# Mutating a minibinder against a flavodoxin domain protein

Target, a flavodoxin domain-containing protein: MAVLVSYATAHGSTREIAEAVARQLSQQLAPIPVDCIPAAATPLLSSPEGNKYKAVVIGSAIHVGRWIAPGRRFLKQNEPYLSSGNPDVPRVWAFSVGMPPTDDDLAKEEVSMDKWLRERLRLQGHRLFRGAFDKADLPWIIRLIFACCVPEDKTRFGDSRDWPAIRAWADGVGTRIKEEAVPS

Starting binder, 64 residues: QFNEDSYEARMIKERVKTFSDETARALIRILESELEELREDDDDDEDEIEIIIFMLDLLNDKLG

This is the structural model for those sequences.
């Protein structure tokens, strides 16, 4: 038995969140191994290599209201297995990473992403975290679109990650993994 | 699937309505050029392509 934290990141802030989640889970669940793997490198969950994972946390950065493509591909590739009713199907948690300008926008985007995810998966839980946003990391064409269309006070730059909240969420996930691992 | 209710998408939609036709045509030229370049590359550009297409659709609809 193992636990997977899989992540889709554009510039690394989501990877660091995924790594913090994996560290918290690894400390809490020892000696159960916790792997932290990019979504693009994660084996199919139905495969022999992926079937060992009985709990999965999948996280992705959000660009303009959507999980980025590696995250969407991970879901598309694994959705048939995860929705199959197979007793080996892992329990799944998700997190999303974005830079909503207000807490009201955060709540709205969290609900929207939660709905989108639950249309595809049976989720145990989902949370939206703020990430880190360095303007220099954006492709020039996206910088142009934002400069033309999005007021500067509505674009969050810098590191907005709430590490205590991320660790607390991961701790809650770990507690649920322990409780839900009990046989019927 | 592109979330048109995102804060970025809403702001882009509202701002595009205010562009002059001259600005809209200039942006279309820039965006079409970049889109062509990105389509010649691998799949890592998927999200950029989707955002560019969203913007182009808005600009073209504005111009009629």

The target site included a loop bearing Val64 and Arg66, a neighboring helix with Ala69, Arg72 and Arg73, and a largely nonpolar stretch from Pro139 to Pro151. Nearby lay Met99, Pro100, Pro101 and Asp105. Every structure here was predicted, and every verdict on binding was computed from those models rather than measured.

The starting binder, which had no reliable pose on the target, served as the first running best. Each variant was built on the running best and compared with it.

## The binder's helices and N-terminal loop

E48G+I52K, both in helix 3, was predicted to weaken binding. Neither this variant nor its parent docked convincingly, so contacts could not explain the result.

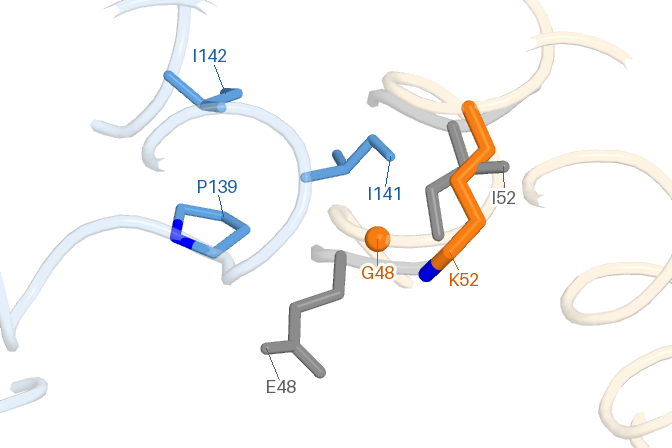
E48G+I52K near target Pro139, Ile141 and Ile142, with old side chains in gray, new ones in orange and target residues in blue. Throughout, dashed lines are the polar contacts of just the one model drawn; the text follows the consensus of the predictions, so the two can differ.

N3D+I12F was computed to be unfavorable. It added a negative charge to the N-terminal loop and an aromatic ring to helix 1, but gave no dependable pose to interpret.

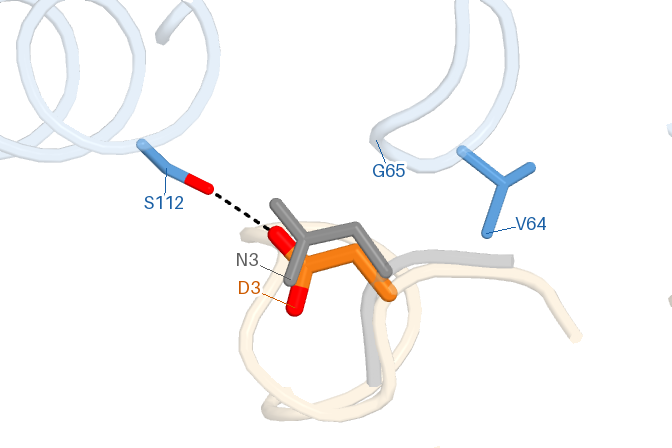
N3D with target Val64, Gly65 and Ser112.

For E8R+R15M, the predicted effect was negative. One charge on helix 1 was reversed and another removed, and the binder's placement stayed uncertain.

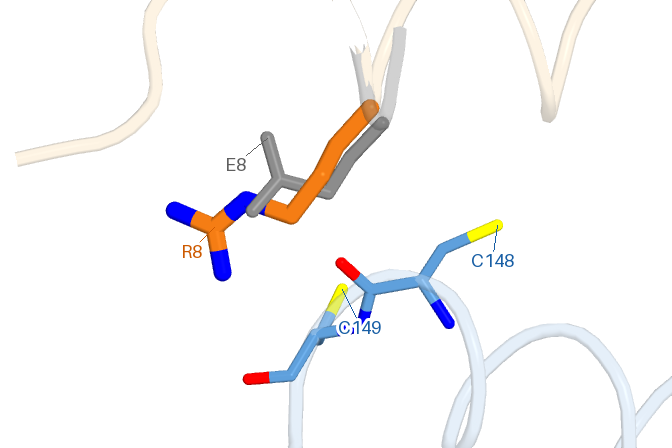
E8R near target Cys148 and Cys149, with the old binder laid onto the new pose.

S6M+I52F was predicted to impair binding. Larger nonpolar side chains in the N-terminal loop and helix 3 did not settle the pose, so the starting design remained the running best.

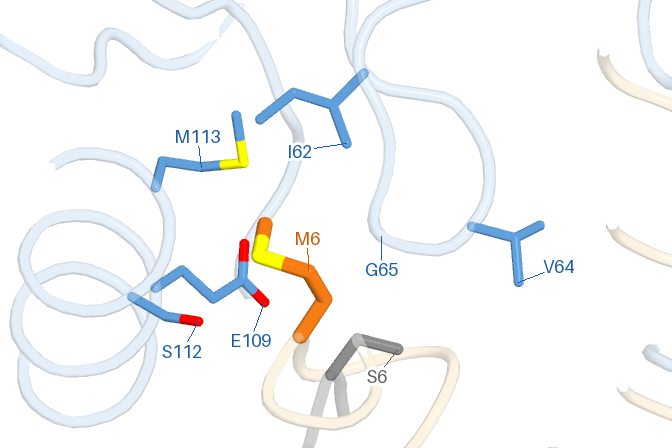
S6M with target Ile62, Val64, Gly65, Glu109, Ser112 and Met113.

With F2P+E37K, the modelled interaction got much stronger. A credible pose appeared, with binder Pro2 resting against target Val64, while Lys37 in helix 2 found no lasting partner. Proline may have stiffened the N-terminal loop, and the charge reversal may have helped indirectly on this very acidic binder. Neither mutation was tested alone, and both went into the new running best.

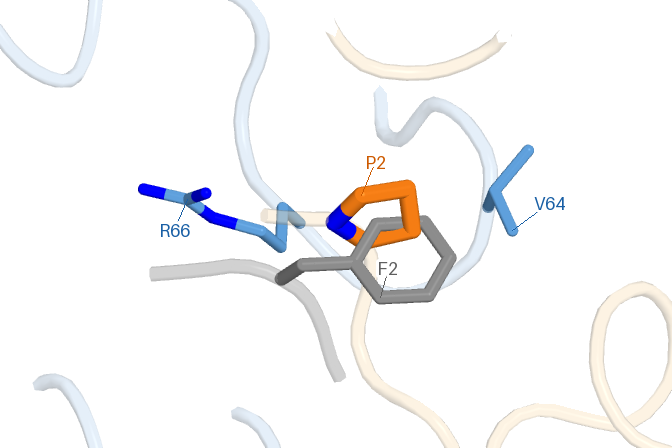
F2P with target Val64 and Arg66.

## Helix 3 and the target's nonpolar and basic patches

Q1G+E48V was predicted to strengthen binding. Binder Gly1 kept the backbone hydrogen bond that Gln1 had made to target Arg66, an interaction that needs no side chain. In helix 3, Glu48 had lain against target Pro139 and Ile142, whereas Val48 touched only Ile142. Taking a carboxylate off that greasy surface plausibly helped, and binder Asp44 also gained a salt bridge to target Arg73. Both mutations were carried forward.

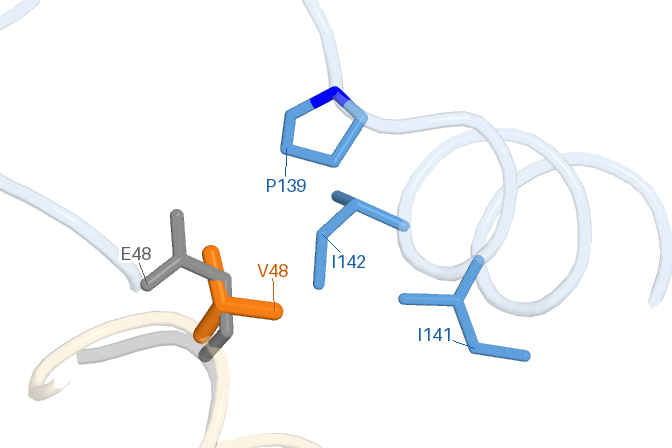
E48V with target Pro139, Ile141 and Ile142.

The predicted effect of A9K+D44E was negative, and the pair was dropped. In helix 1, Lys9 leaned on target Val64, which Ala9 had only grazed, but Glu44, in a binder loop, failed to keep Asp44's salt bridge to target Arg73. The binder's N-terminus also let go: Gly1 lost its hydrogen bond to target Arg66, and Pro2 and Asn3 lost their hold on Val64. The longer lysine may have crowded that loop.

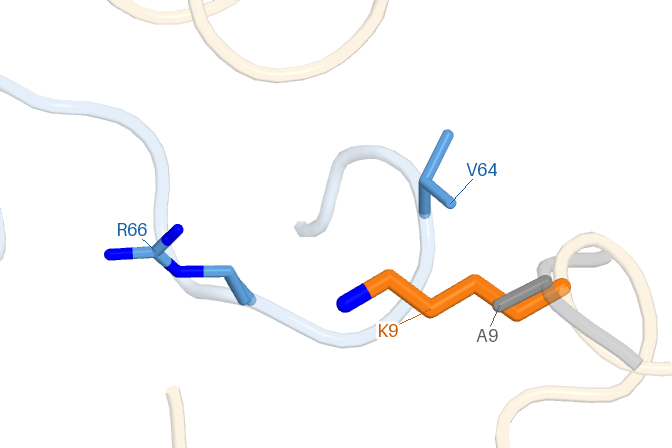
A9K with target Val64 and Arg66.

D47N+V48I was computed to be highly unfavorable. Binder Asp47, in helix 3, had nestled against target Ile68 and Ala69, hydrogen-bonded to the Ala69 backbone and formed a salt bridge with Arg72. Asn47 preserved that arrangement, except that the salt bridge became a hydrogen bond. Ile48 reached target Pro139 as well as Ile142. Elsewhere, binder Arg10 paired with target Asp105, and binder Met11 left target Lys154. Losing the charge at position 47 was a likely cause, though the bulkier Ile48 could have contributed.

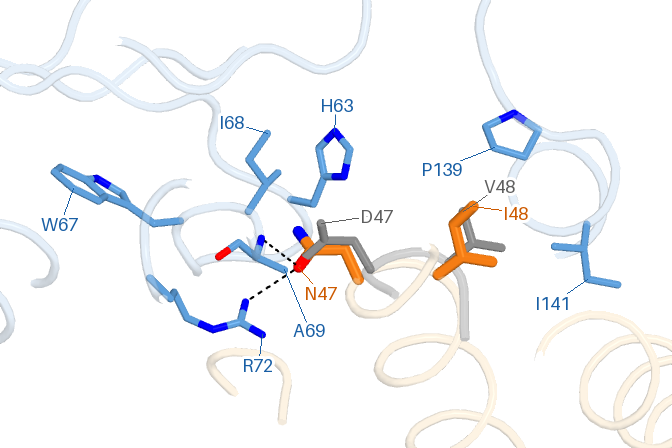
D47N+V48I with target His63, Trp67, Ile68, Ala69, Arg72, Pro139 and Ile141.

R15W+D47I was predicted to weaken binding severely, and no trustworthy pose survived. Binder Arg15, in helix 1, had hydrogen-bonded to the backbone of target Cys148 and lain along Cys149. Tryptophan lacks arginine's flexible reach, and isoleucine can offer neither Asp47's charge nor its side-chain hydrogen bond, so either change could have been responsible.

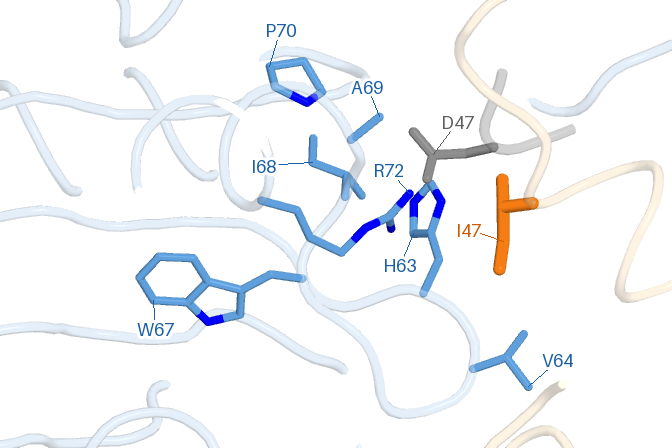
D47I with target His63, Val64, Trp67, Ile68, Ala69, Pro70 and Arg72.

The modelled interaction got weaker with V48A+I51M, both in helix 3. Ala48 still touched target Ile142, and Met51 added Ile145 to the Val64 and Ile142 contacts that Ile51 had made. The surrounding packing shifted, however. Binder Ile12 traded target Ile145 for Val150, binder Met11 lost Val150, and binder Met55 lost Cys149. The original branched side chains may simply have fitted this surface more snugly.

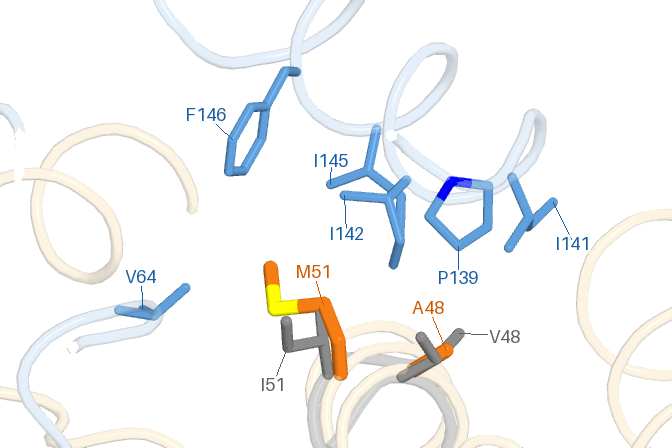
V48A+I51M with target Val64, Pro139, Ile141, Ile142, Ile145 and Phe146.

R15K+D47A was predicted to impair binding greatly. Binder Lys15 stayed against target Cys149 but lost arginine's hydrogen bond to the Cys148 backbone. Ala47 kept none of the aspartate's contacts, and the binder's first three residues lost their interactions with target Val64 and Arg66. Shortening both side chains seemed to loosen the interface well beyond the mutated positions.

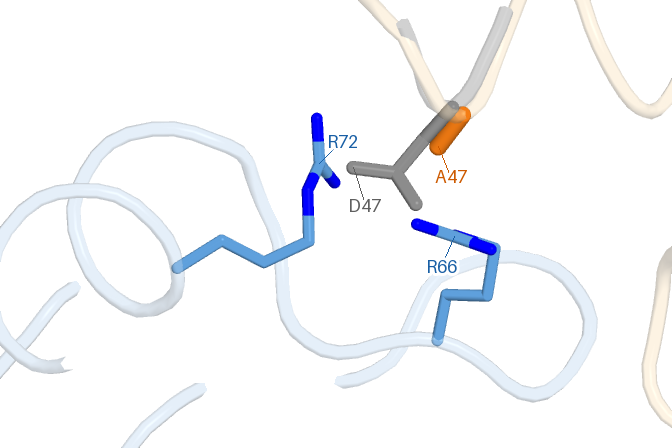
D47A near target Arg66 and Arg72, with the old binder laid onto the new pose.

For E34W+D47A, the predicted effect was strongly negative, and the binder no longer had a well-defined placement. Its Glu34, in helix 2, had hydrogen-bonded to target Trp140 while lying against Trp140 and Ile141. A tryptophan could not accept that hydrogen bond as the carboxylate had. The large predicted loss shared by these Asp47 replacements pointed to the aspartate, although each came with a second mutation. The running best stayed as it was.

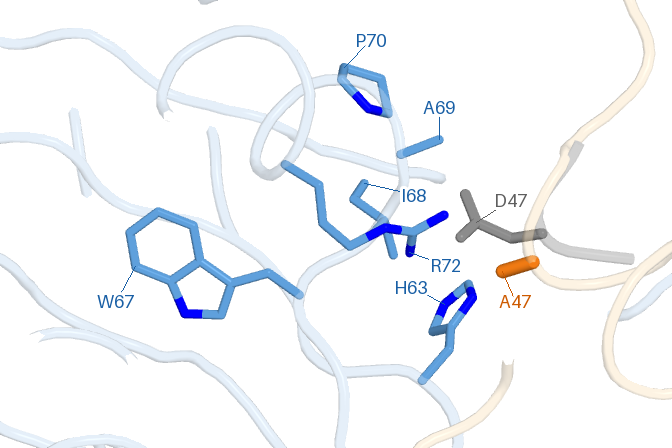
D47A near target His63, Trp67, Ile68, Ala69, Pro70 and Arg72, with the variant laid onto the earlier design's pose.

## Helix 1 and the target surface around Pro100 and Cys149

Y7W+E50D was predicted to improve binding. Binder Tyr7 had hydrogen-bonded to the backbone of target Met99 and touched Pro100, Pro101 and Asp105. Trp7 gave up that bond and the Asp105 contact and lay across Met99, Pro100 and Pro101, a surface well suited to a broad aromatic ring.

In helix 3, Glu50 had formed salt bridges to target Arg66 and Arg72, and the shorter Asp50 kept only Arg66. Binder Asp47 picked up Arg66 and binder Arg10 paired with target Asp105, while the bridge from binder Asp44 to target Arg73 disappeared. Better ring packing or the rearranged charges could explain the gain, and both mutations joined the running best.

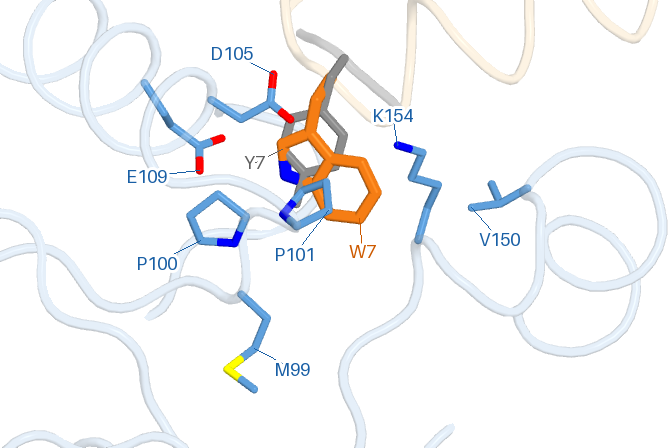
Y7W with target Met99, Pro100, Pro101, Asp105, Glu109, Val150 and Lys154.

E8L+I12F was computed to be unfavorable and was not kept. Binder Glu8 had touched target Val64 and Phe146, close to the like charge of Glu109. Leu8 removed that repulsion and contacted Ile145 and Phe146, while Phe12 added target Cys148 to Ile12's partners, Ile145 and Cys149.

Binder Trp7 also reached target Phe146, and binder Val48 reached Trp140 and Ile141. However, the binder's Phe19, Ile30 and Leu31 came away from target Cys149, Trp140 and Ile141, respectively. The bulkier helix 1 face may have tilted the binder, exchanging established packing for a poorer fit.

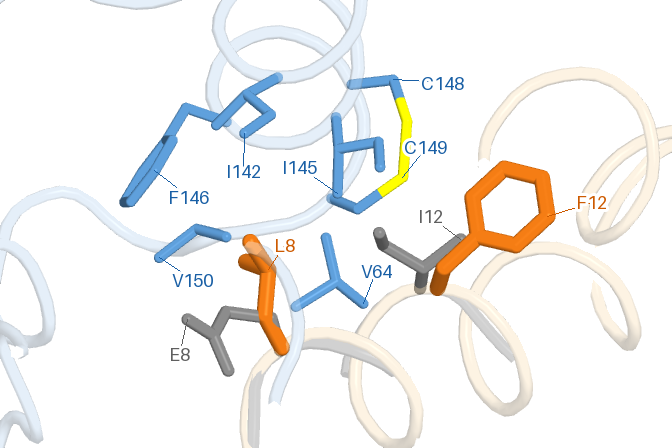
E8L+I12F with target Val64, Ile142, Ile145, Phe146, Cys148, Cys149 and Val150.

M11S+I52V left predicted binding essentially unchanged, so the running best was retained. Binder Met11 had rested on target Val150 and Lys154, whereas Ser11 hydrogen-bonded to the Cys149 backbone, perhaps making up for the lost packing. In helix 3, Val52 touched target Ile141 just as Ile52 had.

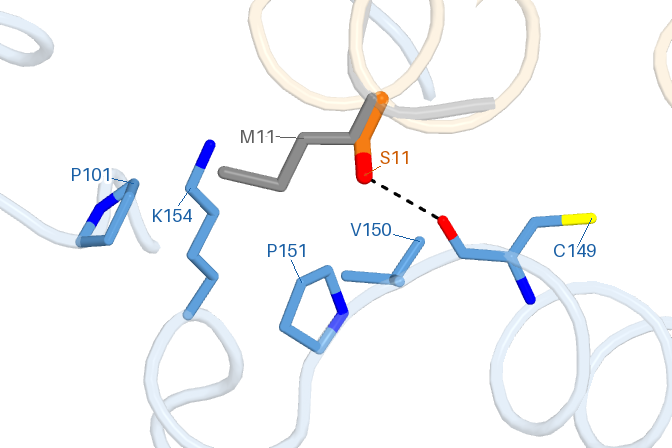
M11S with target Pro101, Cys149, Val150, Pro151 and Lys154.

## The whole interface

The best design overall carried Q1G+F2P+Y7W+E37K+E48V+E50D. It had a confidently modelled interface and was predicted to bind far more strongly than the start.

Final binder: GPNEDSWEARMIKERVKTFSDETARALIRILESELEKLREDDDDDEDVIDIIIFMLDLLNDKLG

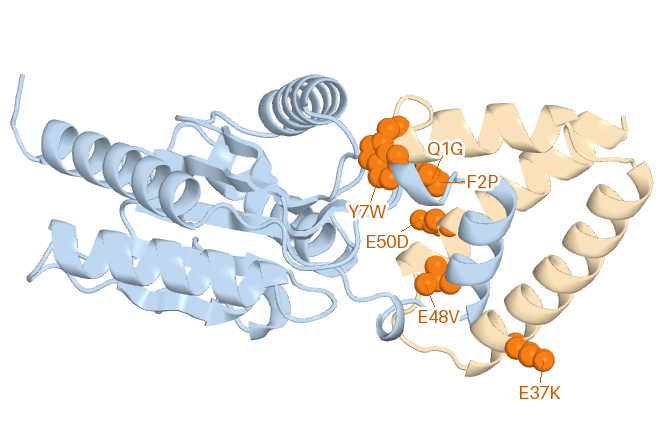
The final complex, with the target in pale blue, the binder in pale orange and side chains that differ from the start as orange spheres.

The predictions favored acidic side chains on helix 3 facing the target's arginines. Binder Asp47 looked most important, pairing with Arg66 and Arg72 and hydrogen-bonding to the Ala69 backbone. Asp50 supported it at Arg66, and Glu46 at Arg72 and Arg73.

Against the target's stretch from Trp140 to Cys149, the models favored mostly medium-sized nonpolar side chains: binder Ile12, Ile30, Leu31, Val48, Ile51, Ile52 and Met55, along with Phe19. Binder Arg15 and Glu34 added hydrogen bonds to the target's Cys148 backbone and Trp140, respectively. The preferred design also had a broad ring at position 7 over target Met99 to Pro101, Arg10 opposite target Asp105, and Gly1, Pro2 and Asn3 along the target's Val64 loop. Positions 11 and 52 tolerated smaller residues when changed together.

Since mutations came in pairs, individual roles remained inferences. With that caveat, the predictions argued against removing the charge at position 47, adding bulk at positions 9 or 12, and gaining local contacts at the expense of the N-terminal loop or the surrounding nonpolar packing.